Fitting a nanobody to a charged, helical face of MopA

Charged side chains are awkward to bind, because they give up water reluctantly and need a well-placed partner in return. This site on the molybdenum-pterin-binding protein MopA, from Thermodesulfobacteriota, mixed acidic, basic and nonpolar residues across its helices and an adjoining loop. A nanobody had to suit all three kinds at once. All structures and binding effects described here were computed, not measured.

The target sequence was: MSNKKFDMSGKLFIHMEDGKPLDFESIDLLEQVGIHGSIARTAREIGISYPKVWHTIDYLNRLSEKPLVVKSAGGRGGGGGTTLTEEGRKFLKRYRSIQRTHMRFIRQMEDRFFMK

The starting nanobody was: QVQLQESGGGLVQAGGSLRLSCTASGRISISYVMGWFRQAPGKDREFVAAIFWSNGISDNAGSVKGRFTISRDNAKNTVYLQMNSLKPEDTAVYYCAAQSSYYSVRPRGYAYWGQGTQVTVSS

Co-folded model of the target and the binder:
């Protein structure tokens, strides 16, 4: 028996100490910078302005007790750039765990809300 | 705005495997959730699997867990559904779908849809 009258969806925010929310997109930008090794390349690949990516990363880095990224020396022309620190990798690993749990929660609540 | 096109459907014997592809035209935002749904004749469209475009974190419906795997290739703007150990009950039109910012297991939560590809599993 299908129950089509209600469903669930969800969005998760992580709040920083200053009270401002970090949505999935901001944390995803950090992950993409780690993958591409460059703020400039990340901006090009995902179609977001360089200043927006830079400010998001700078904000995350300044509010963290330990830096989440560091810049490598000599980084013009794509040869150098931006590298996740160990703390940055730990932060993203925790985020991925939370994201998986959130997906499972939404699916399980959908099943329970309309199933016996 | 994104346009989705599925491919890879067809006829396969029970116990077999099939790989569906969904190619997006247009830019896929890093916040997108991509999904597969299926609809058998006379039945409601049901959730199969979903994946976050940005990092590949995924979830599957219980009915296909262990048999179907969703994956994506960001460079090719493509999402895949690997279907193993197929059963006649898997016979359906399979749809690729996309949404922004939310995770949902219901069709109503998805803004963009492909045309669908038929999968038929014979006994």
């Amino acid at each position: 028996m299908s129950n089509k009258k209600f469903d669930m969806s969800g969005k998760l925010f992580i709040h920083m100490e200053d009270g401002k929310p970090l949505d999935f997109e901001s944390i995803d930008l950090l992950e993409q910078v780690g993958i591409h090794g460059s703020i400039a390349r990340t901006a090009r690949e995902i179609g977001i302005s360089y200043p927006k990516v830079w400010h998001t990363i700078d904000y995350l880095n300044r509010l963290s007790e330990k830096p989440l990224v560091v810049k490598s020396a000599g980084g013009r022309g794509g040869g150098g750039g931006t590298t996740l620190t160990e703390e940055g990798r730990k932060f993203l690993k925790r985020y991925r765990s939370i994201q998986r749990t959130h997906m499972r929660f939404i699916r399980q609540m959908e099943d329970r809300f309309f199933m016996k | 705005q994104v346009q989705l096109q599925e491919s890879g459907g067809g006829l396969v014997q029970a116990g077999g495997s099939l790989r569906l592809s969904c190619t997006a035209s247009g830019r896929i935002s890093i916040s997108y959730v991509m999904g597969w749904f299926r609809q058998a004749p006379g039945k409601d469209r049901e959730f199969v699997a979903a994946i976050f475009w940005s990092n590949g974190i995924s979830d599957n419906a219980g009915s296909v867990k262990g048999r179907f795997t969703i994956s994506r290739d960001n460079a090719k703007n493509t999402v895949y559904l690997q279907m193993n150990s197929l059963k006649p009950e898997d016979t359906a039109v399979y749809y690729c779908a996309a949404q922004s910012s939310y995770y949902s297991v219901r069709p109503r939560g998805y803004a963009y849809w492909g045309q669908g590809t038929q999968v038929t599993v014979s006994s």

Residues are numbered sequentially along each chain, with no antibody numbering scheme. Every mutation was in the binder, and each variant was built on and compared with the working design, the best one up to that point.

The first variant changed arginine 106 to tyrosine and arginine 108 to asparagine in CDR3. Arg106 had touched the target's Asp7 and formed a salt bridge with its Glu110, while Arg108 paired with Asp7. The mutations were predicted to weaken binding greatly, and no reliable pose emerged. Removing both positive charges beside an acidic patch may have been costly, though their effects could not be separated.

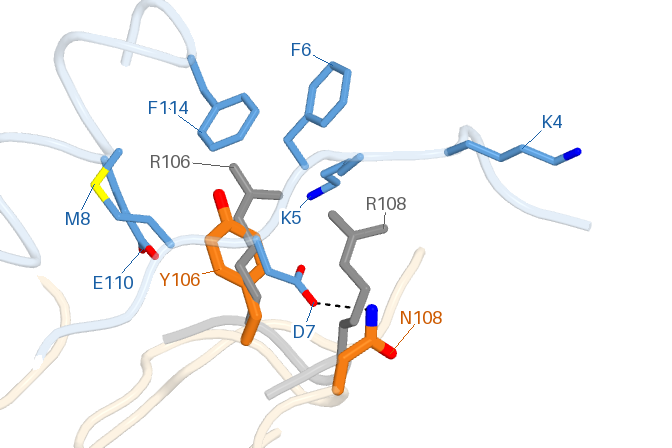
Arginine 106 to tyrosine and arginine 108 to asparagine near the target's Asp7 and Glu110, with old side chains gray, new ones orange and target residues blue. The close-ups each come from a single predicted structure, whose polar contacts are dashed; some don't hold up in repeat predictions, and the text doesn't count them.

Next came aspartate 59 to phenylalanine in CDR2 and tyrosine 103 to leucine in CDR3. Asp59 had formed a salt bridge with the target's Arg107 and touched its Met103. Tyr103 had rested on the target's Met103 and Ile106, with a backbone hydrogen bond to Gly10. The computed verdict was strongly detrimental, with no dependable placement. Losing either the charge pair or the aromatic packing could have been responsible.

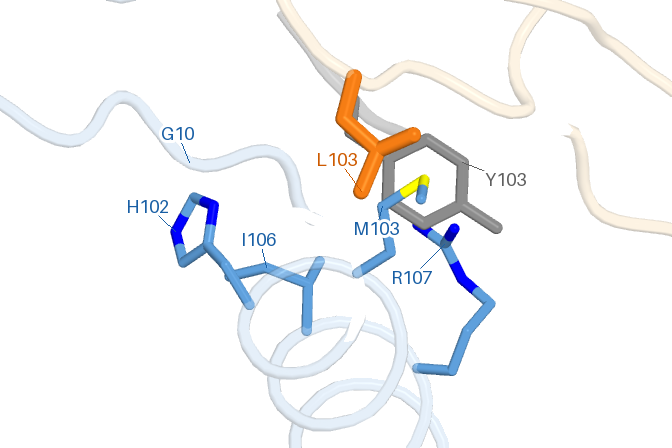
Tyrosine 103 to leucine near the target's Gly10, Met103 and Ile106.

Arginine 108 to tyrosine then altered only the binder residue paired with the target's Asp7. Predicted affinity fell far below that of the working design, and the pose became uncertain. A bulky, neutral ring was probably a poor partner for this aspartate.

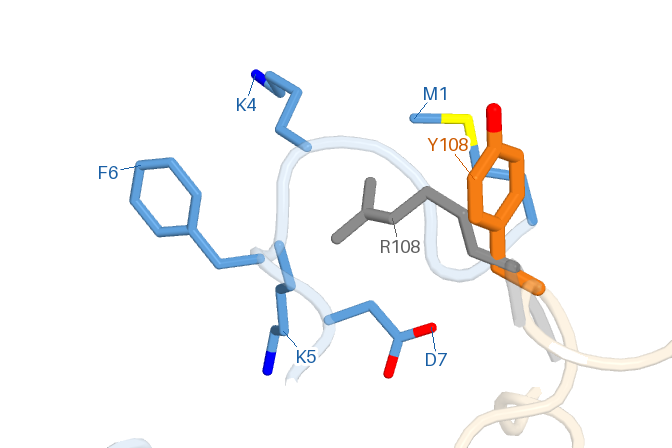
Arginine 108 to tyrosine near the target's Lys5, Phe6 and Asp7.

Another variant combined asparagine 55 to leucine with aspartate 59 to threonine. These CDR2 residues had supplied a hydrogen bond to the target's Gln99 and the salt bridge to its Arg107, respectively. Modelled affinity decreased sharply, leaving no trustworthy complex. Leucine's side chain cannot hydrogen-bond and threonine has no charge, so either could have contributed.

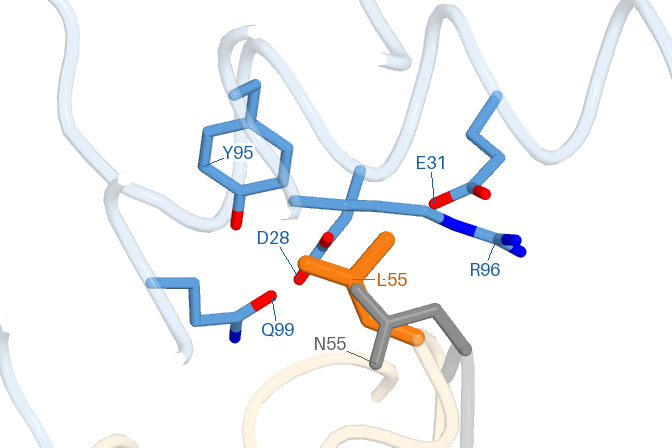
Asparagine 55 to leucine, overlaid on the working design's pose, near the target's Glu31, Arg96 and Gln99.

Tyrosine 103 to proline replaced the binder's ring lying against the target's Met103 and Ile106. The result was a much weaker predicted binder that found no settled position. Proline lacks both the aromatic surface and a backbone NH, and its rigidity may have disturbed the pairing with the target's Gly10.

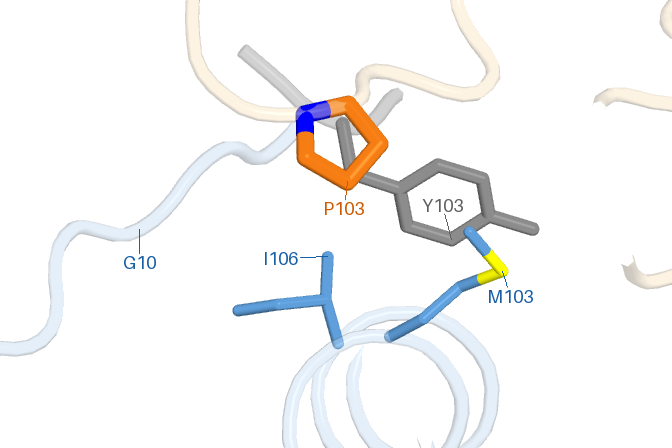
Tyrosine 103 to proline near the target's Gly10, Met103 and Ile106.

Serine 101 to proline was tried with valine 105 to aspartate. In CDR3, Ser101 had touched the target's Lys11, and Val105 its Arg107 and Glu110. The modelled complex was severely destabilized and had no credible pose. Proline may have strained the loop, or the new carboxylate may have repelled the target's Glu110.

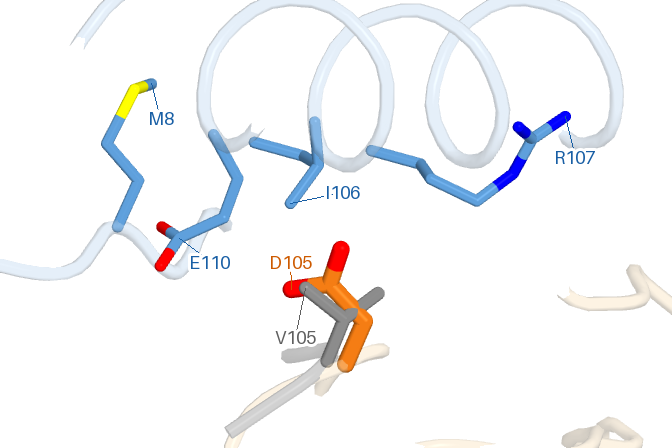
Valine 105 to aspartate, overlaid on the working design's pose, near the target's Arg107 and Glu110.

Tyrosine 110 to tryptophan changed a CDR3 residue with no lasting target contact. It was predicted to strengthen binding and joined the working design. The tryptophan made no steady contact either, but the binder's framework residue Phe47 now lay against the target's Arg107. The benefit may have been indirect, through the way the larger ring supported the loop.

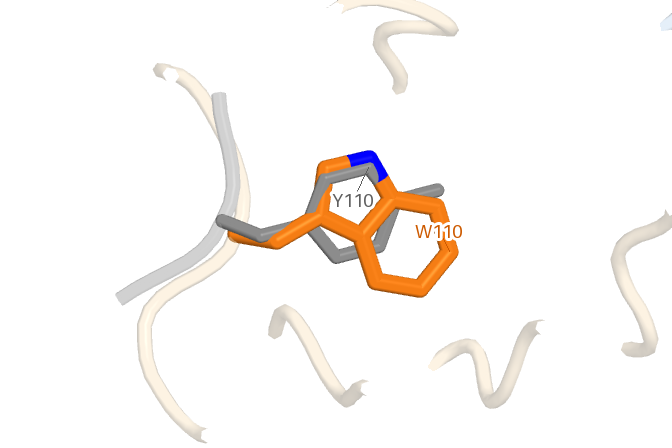
Tyrosine 110 to tryptophan, with no target residue close enough to be drawn.

The following variant paired isoleucine 57 to valine in CDR2 with serine 104 to threonine in CDR3. Ile57 had leaned on the target's Arg96, Gln99 and Arg100, and Ser104 on its Ser9. The computed verdict was beneficial, and both were kept. Val57 held the same contacts, Thr104 only grazed the target's Gly10, and the binder's Asn55 gained packing and a hydrogen bond with the target's Glu31. A small shift in seating may have helped, though neither mutation was tested alone.

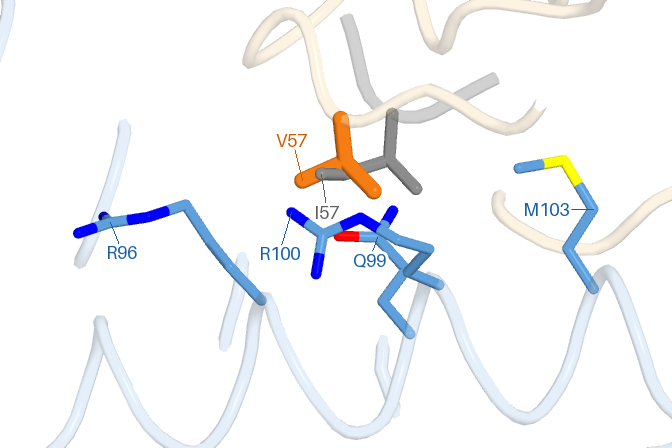
Isoleucine 57 to valine near the target's Arg96, Gln99 and Arg100.

Phenylalanine 52 to leucine in CDR2 came with arginine 108 to histidine. Phe52 had covered the target's Gln99 and Met103, while Arg108 was by then paired with its Glu110. Predicted affinity roughly matched the working design, which stayed unchanged. Leu52 kept the Met103 contact, and His108 lay against the target's Lys5 and Asp7. The binder's Tyr102 gained a hydrogen bond to Asp7 as its Ser54 lost one to Asp28. Gains perhaps offset losses, so arginine was not indispensable at position 108 in this setting.

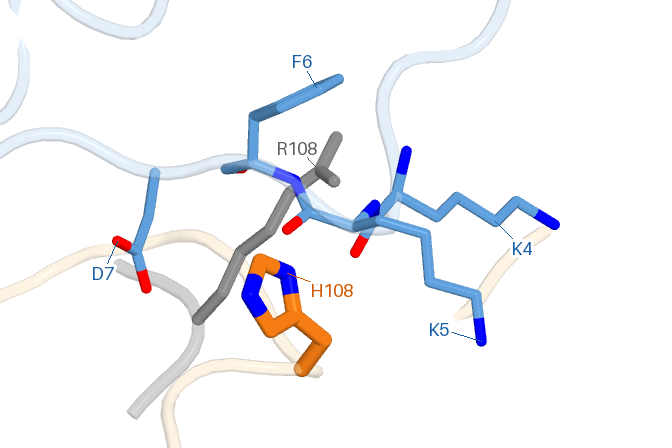
Arginine 108 to histidine, with the earlier binder overlaid on the new pose, near the target's Lys5 and Asp7.

Aspartate 59 to glycine was then combined with arginine 106 to lysine. Asp59 had been bridging the target's Arg104 and Arg107, and Arg106 had paired with its Asp7 and touched Ser9. Expected affinity dropped steeply, and no convincing pose remained. Since lysine preserves the positive charge, the missing aspartate was the likelier cause, although this was not isolated.

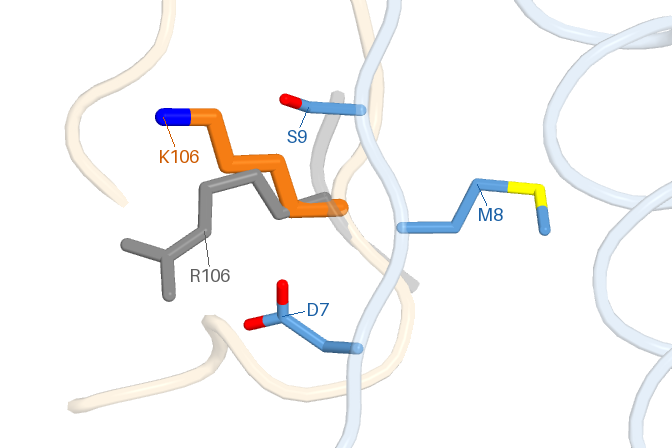
Arginine 106 to lysine, overlaid on the working design's pose, near the target's Asp7, Met8 and Ser9.

The next pair was phenylalanine 52 to alanine and glycine 109 to leucine. Phe52 had rested on the target's Gln99 and Met103, and Gly109 in CDR3 had only brushed its Asp7. The nanobody became a stronger predicted binder, and both mutations were carried forward. Ala52 scarcely reached Gln99, while Leu109 settled against Asp7. The binder's Asn55 and Tyr102 gained contacts with the target's Arg96 and Ser9, respectively. The ring at position 52 seemed dispensable, but the gain could have come from either change.

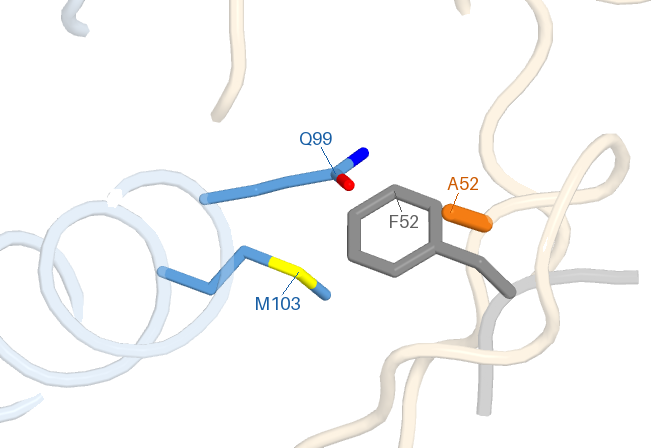
Phenylalanine 52 to alanine near the target's Gln99 and Met103.

Tyrosine 103 to tryptophan enlarged the binder's ring at the target's Gly10, Met103 and Ile106. In the model, the complex was greatly destabilized. Yet tryptophan kept those contacts and added a hydrogen bond to the backbone of the target's Met103. The contacts did not explain the loss, though the site may have fitted tyrosine's shape closely.

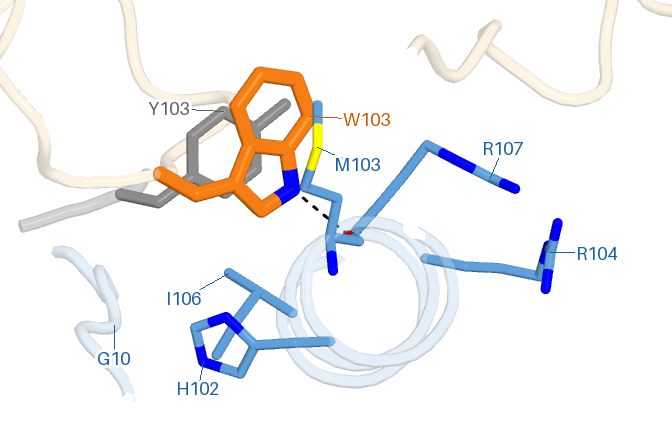
Tyrosine 103 to tryptophan near the target's Gly10, Met103 and Ile106.

Serine 31 to threonine added a methyl group to a CDR1 residue that had grazed the target's Asp28. Predicted binding stayed about the same, and the mutation was not adopted. Thr31 touched the target's Glu25 instead, apparently an even trade.

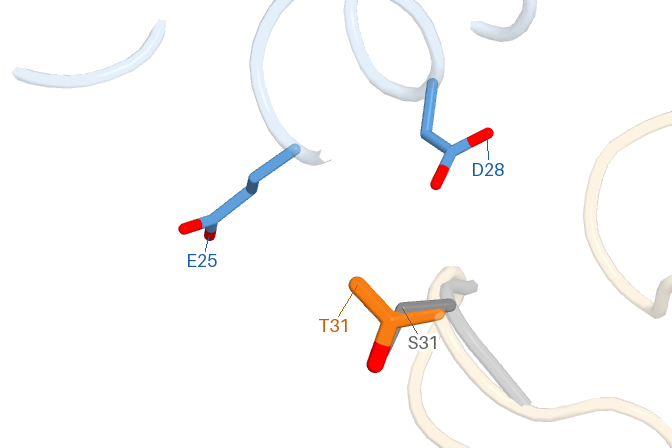
Serine 31 to threonine near the target's Glu25 and Asp28.

Isoleucine 30 to leucine in CDR1 accompanied asparagine 55 to histidine. Ile30 had nestled among the target's Asp28, Leu29, Gln32 and Ile46, while Asn55 touched its Glu31 and Arg96 and hydrogen-bonded to Gln99. The computed verdict was detrimental. Leu30 retained only Asp28, and His55 lay against the target's Tyr95, Arg96 and Gln99 without the hydrogen bond. Poorer nonpolar packing and the lost bond were both plausible causes.

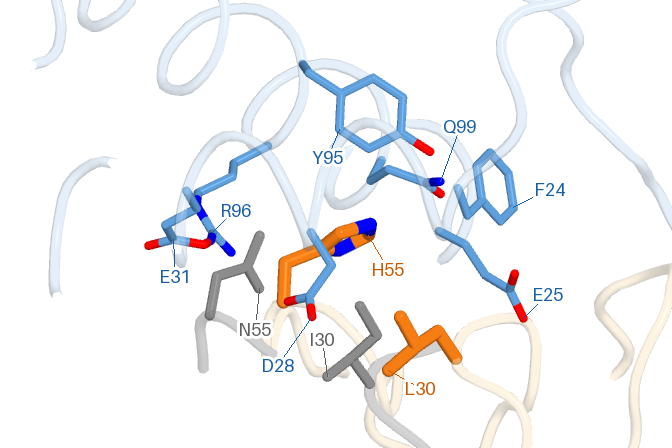
Isoleucine 30 to leucine and asparagine 55 to histidine near the target's Asp28, Glu31, Tyr95, Arg96 and Gln99.

Serine 58 to aspartate placed a charge on a CDR2 residue in faint contact with the target's Arg100 and Met103. Predicted affinity was about level with the working design, which was retained. Asp58 remained just as peripheral, although the binder's Asp59 gained contact with the target's Arg104. The new charge probably sat too far out to form a useful pair.

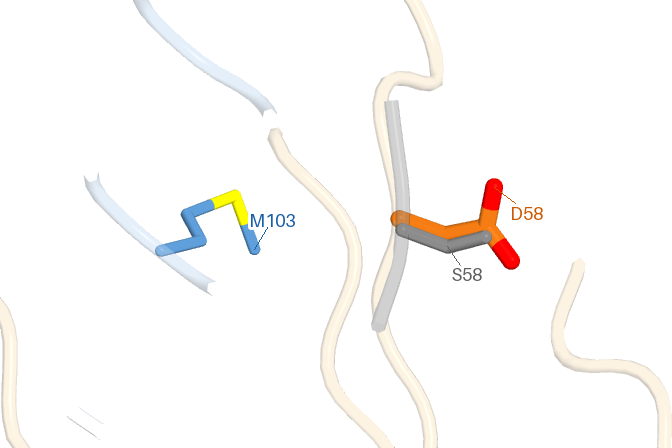
Serine 58 to aspartate near the target's Met103.

Serine 31 to threonine returned alongside valine 105 to threonine. Ser31 had brushed the target's Asp28, and Val105 had lain against its Arg107 and Glu110. Modelled affinity was essentially maintained, and neither was kept. Thr31 again touched the target's Glu25. The binder's Thr105 and Thr104 hydrogen-bonded to the target's Glu110, while its Arg106 lost a salt bridge there. The polar contacts seemed to have been exchanged without net gain.

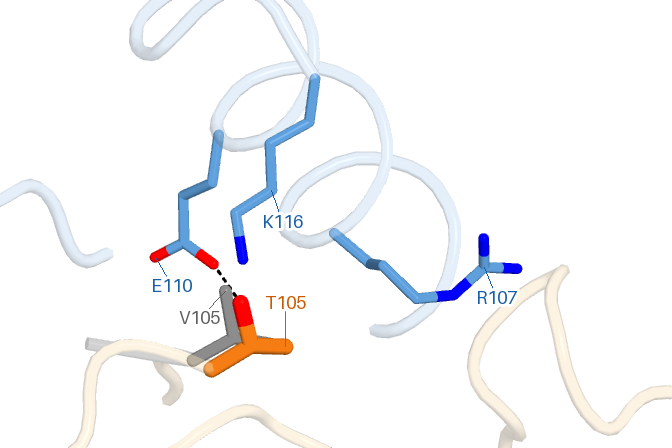
Valine 105 to threonine near the target's Arg107 and Glu110.

Alanine 50 to serine in CDR2 was joined by tyrosine 103 to arginine. Ala50 had just reached the target's Met103, where the binder's Tyr103 also packed. The outcome was a far weaker predicted binder with no reliable pose. A positive charge on this nonpolar patch was the likelier problem, consistent with the other replacements of Tyr103, though the serine could have contributed.

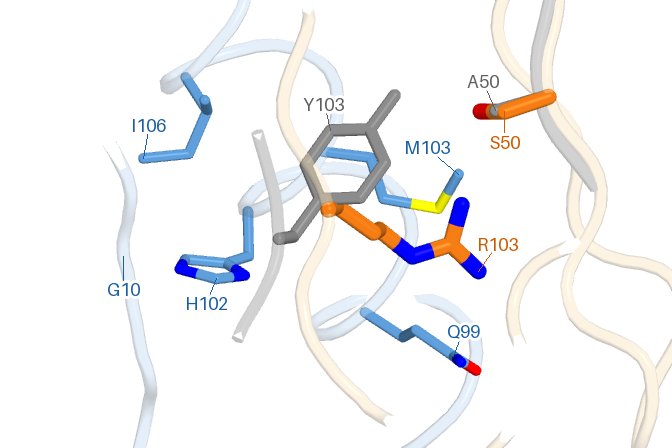
Alanine 50 to serine and tyrosine 103 to arginine, overlaid on the working design's pose, near the target's Gly10, Met103 and Ile106.

Arginine 106 to alanine shortened a binder residue then forming salt bridges with the target's Asp7 and Glu110. The modelled complex was stabilized, and the mutation was kept. Ala106 still touched Asp7, the binder's Leu109 lost that contact, and its Asp59 gained packing on the target's Arg104. Exposed salt bridges may barely repay the cost of desolvating and immobilizing a long side chain. The earlier losses with tyrosine and lysine here may therefore have reflected their companion mutations or their bulk.

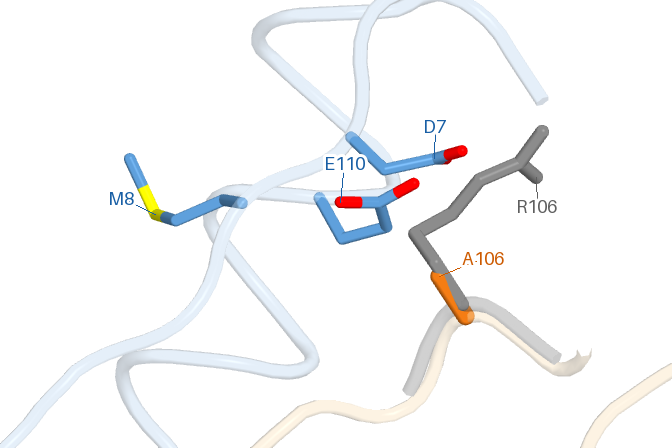
Arginine 106 to alanine near the target's Asp7, Met8 and Glu110.

That variant was the best overall and was predicted to bind far better than the starting nanobody, with a confidently modelled interface. It carried Ala52, Val57, Thr104, Ala106, Leu109 and Trp110.

Its sequence was: QVQLQESGGGLVQAGGSLRLSCTASGRISISYVMGWFRQAPGKDREFVAAIAWSNGVSDNAGSVKGRFTISRDNAKNTVYLQMNSLKPEDTAVYYCAAQSSYYTVAPRLWAYWGQGTQVTVSS

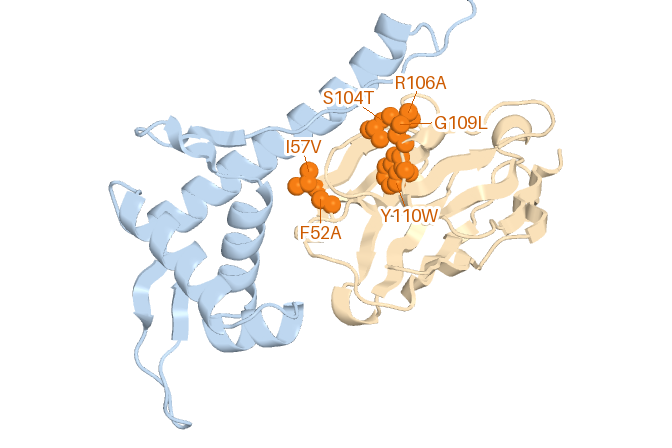
The whole final complex, with the target pale blue, the binder pale orange and side chains that differ from the start shown as orange spheres.

The predictions favored a binder with tyrosine at position 103, packed on the target's Met103 and Ile106 and backbone-bonded to Gly10. They also favored aspartate at binder position 59 facing the target's Arg107, although it was never replaced alone. The binder's Ile30 suited the target's Leu29 and Ile46, Ser54 and Asn55 supplied hydrogen bonds to Asp28, Glu31 and Gln99, and Val105 rested on Arg107 and Glu110. Near the target's Asp7, the models favored a small residue at binder position 106 with arginine retained at 108, where histidine was tolerated in one pairing. Smaller side chains at 52 and 57 and larger ones at 104 and 109 belonged to favorable pairs, and tryptophan at 110 helped without steady contact. The changes to avoid, on these predictions, were replacing Tyr103 even with another aromatic, removing the charge at 59, putting tyrosine at 108, and trading Asn55 for a bulkier side chain, the last seen only in paired mutations.